The target is YebG, a bacterial DNA damage-inducible protein.

Target sequence: MAVEVKYVVVRNGEEKMTFASKKEADAYDKMLDLADNLGEWLQQAPLALDEEQRDTLSFFLAEHKEMLTHILRGGAPQQADAKAAKPKGEKKAAAKAEGASEKQAA

Starting antibody Fv, with heavy (HC) and light (LC) chains each numbered sequentially: VH: EVKLVESGGGLVKPGGSLKLSCAASGFLFKYNDMSWIRQTPEKRLEWVATIYPYNGDIYYPDSVKGRFTISKDNARNTLYLQMSSLRSGDTALYYCTRRRIMRDYDVVWGQGTTVTVSS VL: DVLMTQTPLSLPVSLGDQASISCRSSQSLLNESGVSQLEWYLQKPGQSPKLLIYKASERFSGVPDRFSGSGSGTDFTLKISRVEAEDLGVYYCFQRSISSNTFGSGTKLEIK

Computed backbone of the complex, before any changes:
Amino acid sequence: MAVEVKYVVVRNGEEKMTFASKKEADAYDKMLDLADNLGEWLQQAPLALDEEQRDTLSFFLAEHKEMLTHILRGGAPQQADAKAAKPKGEKKAAAKAEGASEKQAA
Amino acid sequence: EVKLVESGGGLVKPGGSLKLSCAASGFLFKYNDMSWIRQTPEKRLEWVATIYPYNGDIYYPDSVKGRFTISKDNARNTLYLQMSSLRSGDTALYYCTRRRIMRDYDVVWGQGTTVTVSS
Amino acid sequence: DVLMTQTPLSLPVSLGDQASISCRSSQSLLNESGVSQLEWYLQKPGQSPKLLIYKASERFSGVPDRFSGSGSGTDFTLKISRVEAEDLGVYYCFQRSISSNTFGSGTKLEIK
């Protein structure tokens, strides 16, 4: 029997996600902070977005902040798509899922 | 409009298998917590499985662990539940649910698909 | 596993009555932030369940203020100050966490 340590990200009193490492948990928490900030800022956009659409866009941008930064520096999005074929989030999710669940669906 | 439509239910003998599907529309499926919840003929509600976005974590209660497998296809906006070794106690109306990623108390339920396990 | 005990199982009322439904968990639902992750649902005949209350006491958008949730830790109560015909159905409490979720057995609110 082994001791298993989990880090839980909690926001507004709600448990959002569990991670095997503090680094992963902190990264996810910072991503959600960024999504909140983007969502607040996007309220100023001249678009007819409902709350569902705005939250989704905010989370997409936050999850892909490296691609967003690349584009802001003048880069093309196809380059980051090739780089994202090895996504950090998917790697962490696979490792986390195996550690947190005895069985996973393919 | 956010919409979930379950399918794949039917009549199955004990020990059999079924695969349920849930077609999602009106939201970006990839970023939402997705779950299966069932309602027995006695009207009890039972959580069956959850798959999380981002890290891909999957959880089951002991009653179905090892027999049921939740999965999803983000490109097709579809959630699945592969059920095997079915028992009479698995007879239920199976709901697909989602919780909104930034407001997870904003939950949507489908209409359900019926699974009947009978000799 | 968290066990959720809901009482009563059947609650006959007259329209306009106050109704009170109890839910007790086998272990504390308080998280590290001091929030109880407890929800209340109503399922009307022929419909899927609808969220009424989250975090033990917060009304979901569009839920009338005659519904109120209270309690913390292990003991929770849903009250309806004046029952209307649209309130009839089965009420469920629900504890949720990342890895474990449990419904109470349900309370059928019906006309006396």

All structures and effects described here come from computational prediction and may not match real binding.

The first variant combines HC Y52I, HC R100Y and LC V35L. In the starting design, HC Tyr52 lies against the target's Met17, LC Val35 against its Gly13, and HC Arg100 in CDR-H3 forms salt bridges with its Glu51, Glu52 and Asp55. The variant is expected to be a much weaker binder. HC Ile52 and LC Leu35 keep the same partners, while HC Tyr100 hydrogen-bonds to the target's Asp55 and leans on Phe59, and the antibody settles in a different position. Removing a positive charge from an acidic patch is a plausible cause, though the three changes cannot be separated.

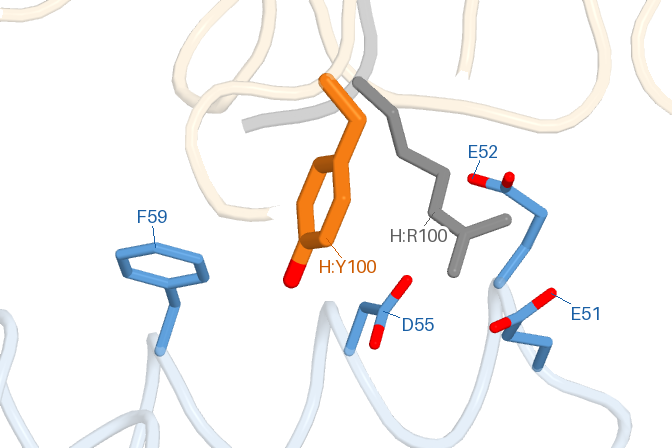
HC R100Y, with the old side chain in gray, the new one in orange and the target's Glu51, Glu52, Asp55 and Phe59 in blue. The close-ups each come from a single predicted structure, whose polar contacts are dashed; the description keeps to bonds found in a majority of the models.

HC R100Y appears again, now with LC S33L and LC S97R. Unlike the salt-bridged HC Arg100, LC Ser33 only grazes the target's Val10 and Gly13, and LC Ser97 has no consistent partner. This set is predicted to diminish binding. HC Tyr100 rests against the target's Asp55, LC Leu33 meets its Val10, and LC Arg97 finds nothing to hold. Both variants with tyrosine here give up the arginine's salt bridges, which suggests that the charge matters, although neither tests it alone.

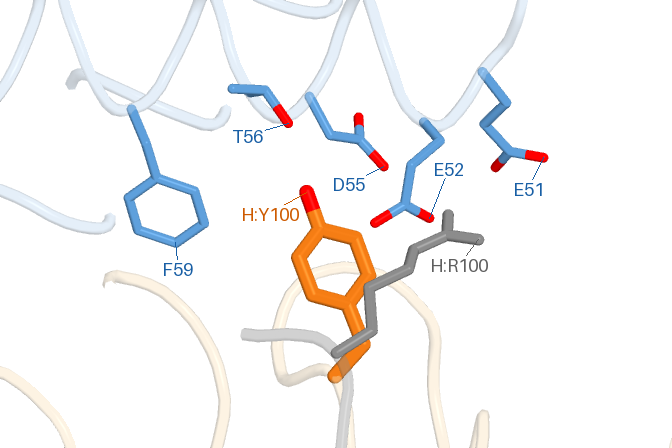
HC R100Y beside the target's Glu51, Glu52, Asp55, Thr56 and Phe59.

HC R103K alters another CDR-H3 arginine, which pairs with the target's Glu51. Predicted binding stays about the same. Lysine is also long and positive and makes the same salt bridge. The starting sequence remains the working design.

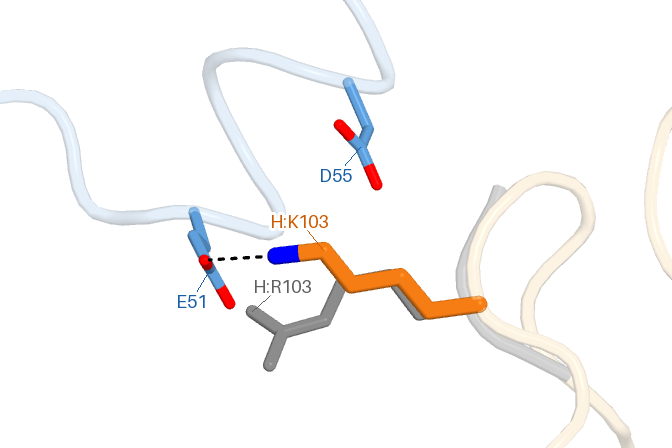
HC R103K near the target's Glu51 and Asp55.

Next door, HC D104S replaces an aspartate that forms a salt bridge with the target's Lys16 but also sits close to its negatively charged Glu14. The change is predicted to boost binding, and it enters the working design. HC Ser104 hydrogen-bonds to that glutamate, and HC Ile101 gains contact with the target's Tyr28. Turning a repulsion into a hydrogen bond apparently outweighs the lost salt bridge.

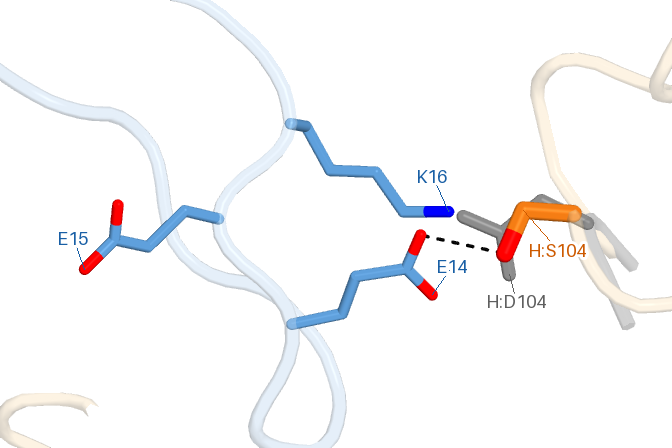
HC D104S with the target's Glu14, Glu15 and Lys16.

HC P53A, LC E32S and LC Q37M are made together. HC Pro53 just brushes the target's Met17, while in CDR-L1, LC Glu32 is at the edge of contact with the target's Glu15 and LC Gln37 lies against its Glu14. The result is expected to be a stronger binder, so all three are carried forward. LC Ser32 hydrogen-bonds to the target's Glu15, including through the backbone, LC Met37 stays against Glu14, and HC Ala53 makes no lasting contact. Serine again replaces an acid near a target glutamate, a likely contribution, but no single change can be given the credit.

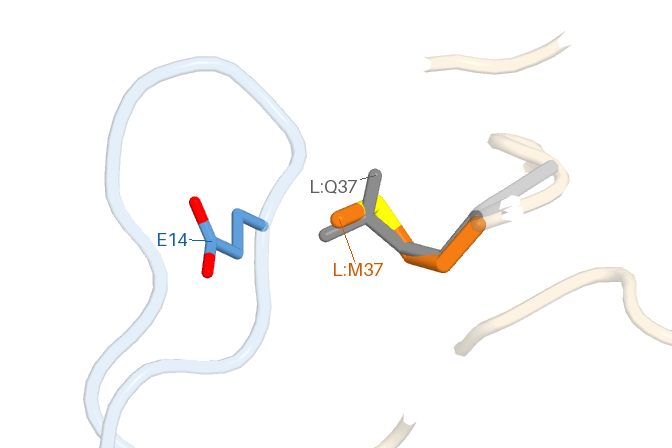
LC Q37M next to the target's Glu14.

HC I58V shortens a CDR-H2 side chain that has no regular contact with YebG. The modelled binding hardly moves, and the change is not kept. Valine is equally uninvolved, so losing a methyl group here seems to matter little.

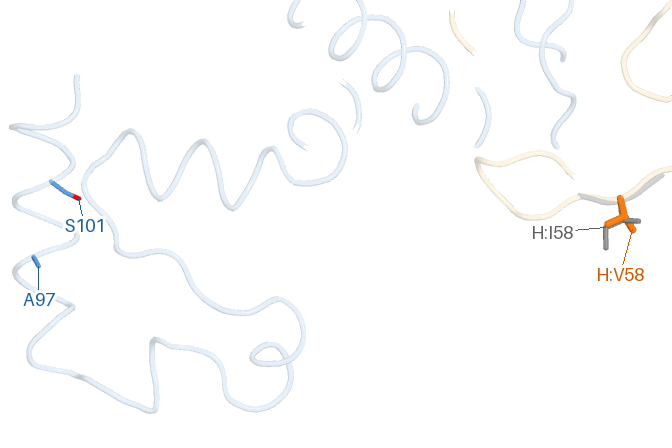
HC I58V, with the target's Ala97 and Ser101.

LC N31Q lengthens a CDR-L1 amide that hydrogen-bonds to the backbone of the target's Gly13 and touches its Glu15. No real difference in binding is expected. Glutamine bonds to the backbone of the target's Glu15 instead, and LC Ser33 takes over the bond to Gly13. The loop seems able to satisfy this stretch of backbone either way, and the working design keeps asparagine.

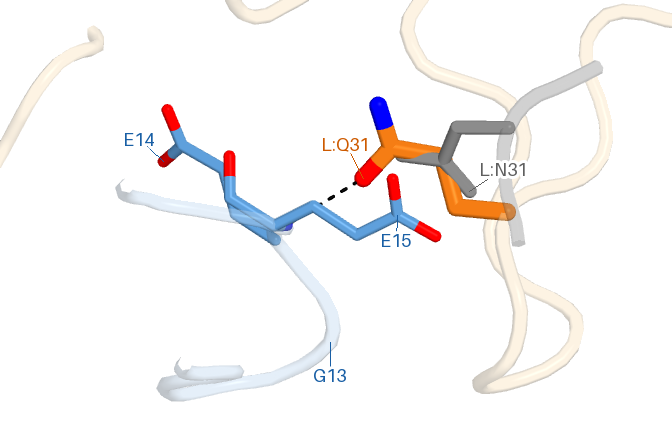
LC N31Q alongside the target's Gly13, Glu14 and Glu15.

HC R103M returns to the arginine paired with the target's Glu51, this time removing the charge. This variant is predicted to bind about as well as the working design, which stays as it is. Methionine only skims the glutamate. Since lysine and methionine are both tolerated, this salt bridge probably adds little.

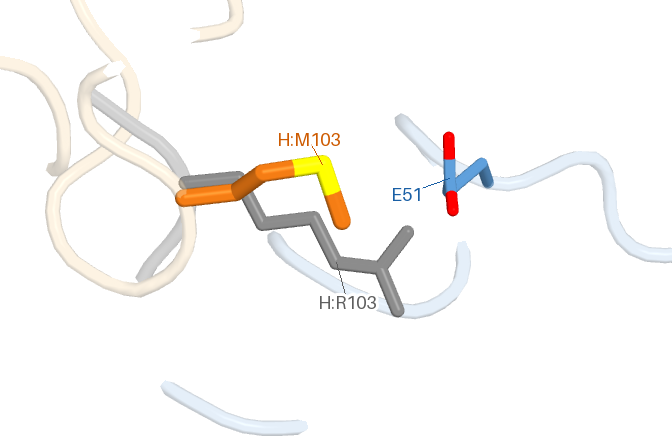
HC R103M near the target's Glu51.

LC S99D puts an acid in CDR-L3, where the serine has no stable partner on the target. Binding is predicted to be essentially unchanged, and serine stays. The aspartate also remains clear of YebG, which probably explains why its charge is tolerated.

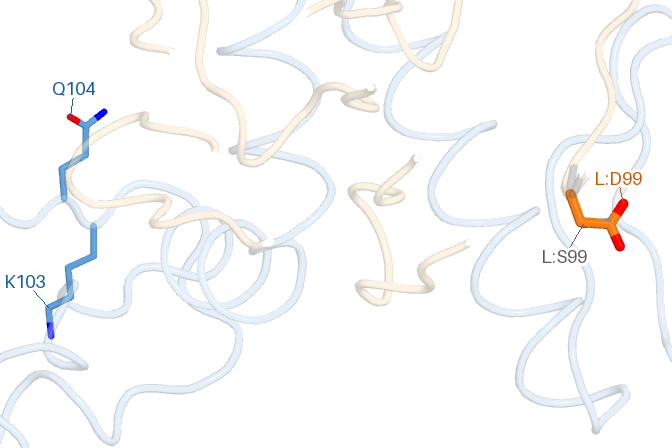
LC S99D, with the target's Lys103 and Gln104.

In CDR-H1, HC Y31L replaces a tyrosine that lies against Thr56 and Phe59 on a target helix and hydrogen-bonds to Glu63. A weaker binder is expected. Leucine still touches the threonine and phenylalanine but has no polar group to offer the glutamate. Nonpolar contact alone appears to be insufficient here.

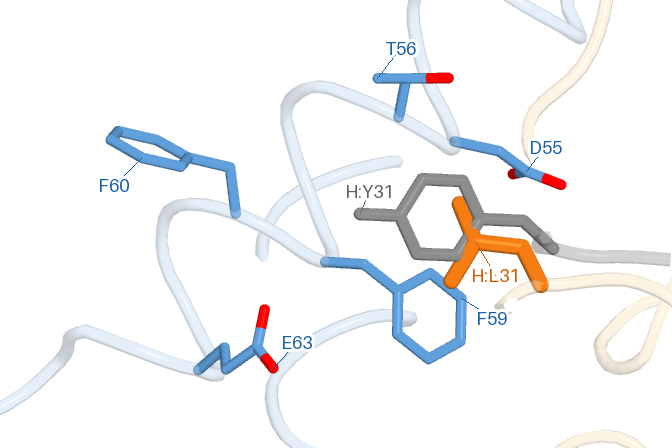
HC Y31L among the target's Thr56, Phe59, Phe60 and Glu63.

The next variant carries HC Y54I, HC I58T and LC K55L. HC Tyr54 in CDR-H2 nestles among the target's Met17, Phe19, Tyr28 and Met31, HC Ile58 is out of contact, and LC Lys55 hydrogen-bonds to the backbone of the target's Asn12. Together, the changes are predicted to diminish binding. HC Ile54 keeps Met17 and Tyr28 and reaches Phe59, but loses Phe19 and Met31. Neither HC Thr58 nor LC Leu55 engages the target. A broad ring probably fills this hydrophobic patch better than isoleucine does, though the missing lysine bond could matter as well.

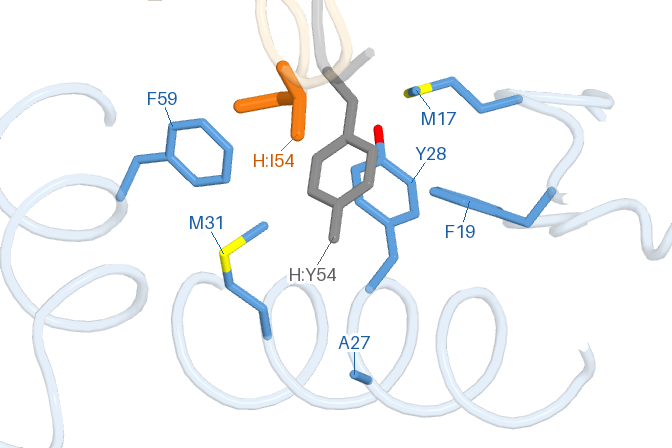
HC Y54I with the target's Met17, Phe19, Tyr28, Met31 and Phe59.

HC D57N comes with LC S33N and LC M37S. HC Asp57 is in marginal contact with the target's Met17 and Thr18, LC Ser33 sits against its Gly13, and LC Met37 against its Glu14. This combination is expected to be a far weaker binder. The antibody repositions: HC Asn57 only brushes the target's Thr18, LC Asn33 moves to Val10, LC Ser37 loses contact, and the backbone bond between LC Ser32 and the target's Glu15 disappears. A disturbed CDR-L1 fit is a reasonable explanation, without pointing to any one change.

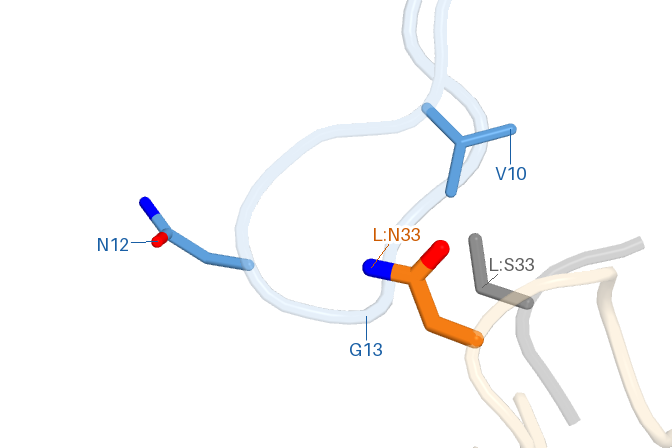
LC S33N near the target's Val10, Asn12 and Gly13, with the old binder overlaid on the new pose.

HC R98N removes the CDR-H3 arginine that forms a salt bridge with the target's Glu52. On its own, this change is predicted to diminish binding. The shorter, neutral asparagine does not engage YebG, and HC Arg100 pairs with the target's Glu52 at the expense of Asp55. One arginine seems unable to cover the acidic patch as well as two.

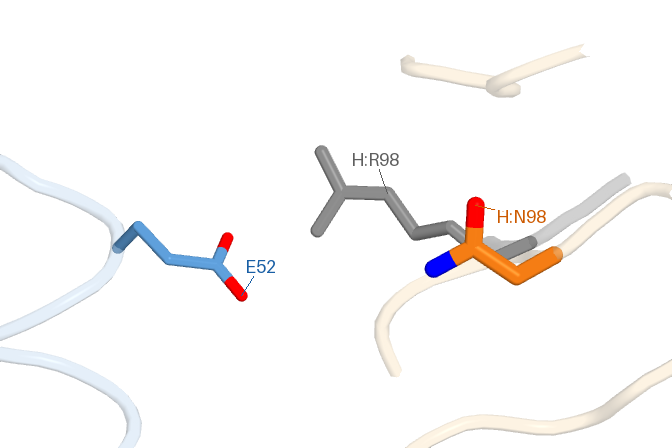
HC R98N and the target's Glu52.

HC Y59D swaps a CDR-H2 tyrosine, in only faint contact with the target's Thr18, for an acid. The variant is expected to be a weaker binder. Aspartate makes no lasting contact, and others fall away, including HC Asn55 with the target's Met17 and HC Leu28 with its Thr56. The tyrosine may support the surrounding loops, but its own contacts do not explain the result.

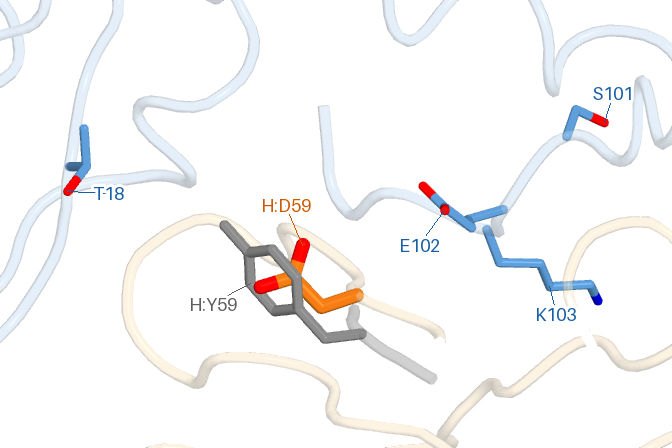
HC Y59D, with the target's Thr18, Ser101, Glu102 and Lys103.

HC D106L replaces a CDR-H3 aspartate that sits near the like charge of the target's Glu52. The change is predicted to diminish binding. Leucine removes the repulsion but makes no contact in return. The salt bridge from HC Lys30 to the target's Glu63 is lost, as is the backbone bond from HC Ile101 to its Lys16, despite some gains elsewhere. An aspartate at the base of CDR-H3 often helps shape the loop, and that role may outweigh the repulsion.

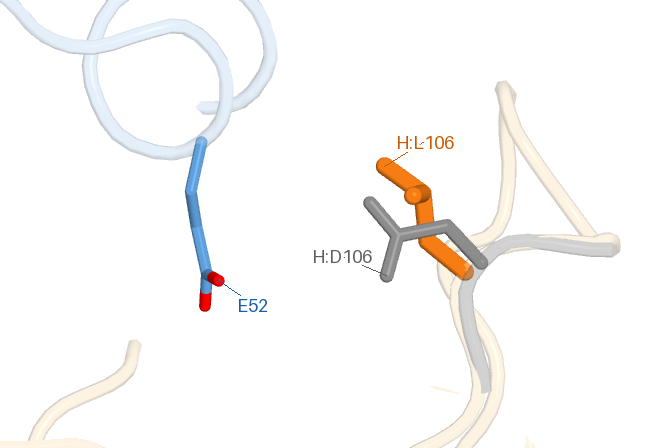
HC D106L beside the target's Glu52.

HC Y31Q revisits the tyrosine that touches the target's Thr56 and Phe59 and bonds to its Glu63. Expected binding is comparable to that of the working design, which keeps tyrosine. With the antibody somewhat repositioned, glutamine retains both packing partners and hydrogen-bonds to the backbone of the target's Thr56. Set beside the leucine variant, this suggests that the position benefits from packing plus a hydrogen bond, and that neither the ring nor the bond to Glu63 is essential.

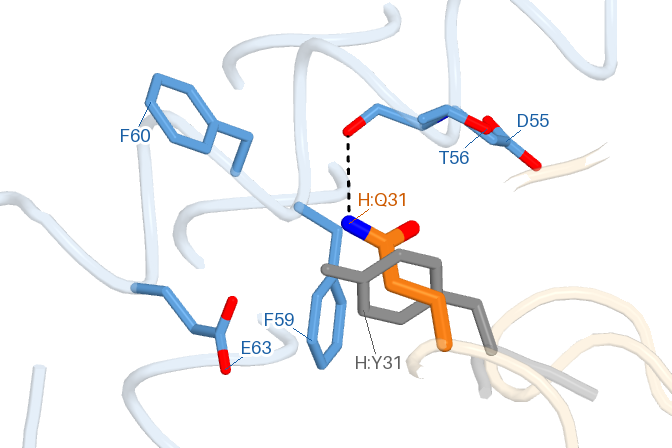
HC Y31Q among the target's Thr56, Phe59, Phe60 and Glu63.

HC F29I changes a CDR-H1 phenylalanine that makes no consistent contact with YebG. This variant is expected to be a stronger binder and becomes the working design. Isoleucine does not touch the target either, but the antibody's placement shifts. Direct contacts cannot account for the gain, which may come from how the residue seats its loop.

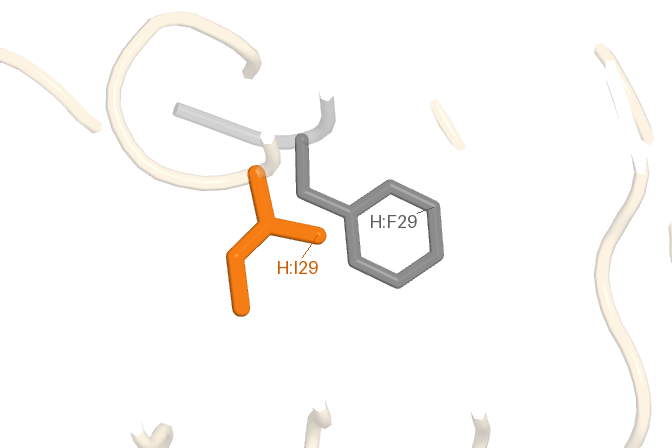
HC F29I, with no target residue close enough to be drawn.

The best design overall carries HC F29I, P53A and D104S, together with LC E32S and Q37M. It is expected to be a much stronger binder than the starting design, and its interface is predicted with confidence.

Final sequence: VH: EVKLVESGGGLVKPGGSLKLSCAASGFLIKYNDMSWIRQTPEKRLEWVATIYAYNGDIYYPDSVKGRFTISKDNARNTLYLQMSSLRSGDTALYYCTRRRIMRSYDVVWGQGTTVTVSS VL: DVLMTQTPLSLPVSLGDQASISCRSSQSLLNSSGVSMLEWYLQKPGQSPKLLIYKASERFSGVPDRFSGSGSGTDFTLKISRVEAEDLGVYYCFQRSISSNTFGSGTKLEIK

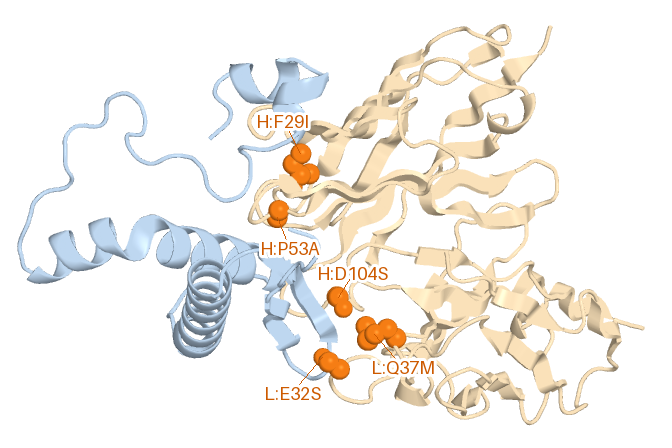
The whole final complex, with the target in pale blue, the binder in pale orange and side chains that differ from the start as orange spheres.

The predictions favor long, positive side chains facing YebG's acidic helical patch of Glu51, Glu52 and Asp55. HC Arg98 has the most direct support, HC Arg100 is implicated only through combined changes, and the charge at HC 103 appears dispensable. Nonpolar surfaces call for bulk: HC Tyr54 covers the target's Met17, Phe19, Tyr28 and Met31, HC Ile101 and Met102 meet its Phe59, and LC Ile98 lies along its Glu15 to Met17. HC 31 does best with a side chain that both packs and hydrogen-bonds, such as tyrosine or glutamine.

Near the target's Glu14 and Glu15, the predictions favor small, neutral hydrogen-bonding residues over acids, as with HC Ser104 and probably LC Ser32. They argue against crowding or loosening the CDR-L1 fit, though that evidence comes from grouped changes. They also caution against judging a residue only by its direct contacts: HC Tyr59 and Asp106 are worth keeping, and isoleucine is preferred to phenylalanine at HC 29, although none of them makes a substantial favorable contact with the target.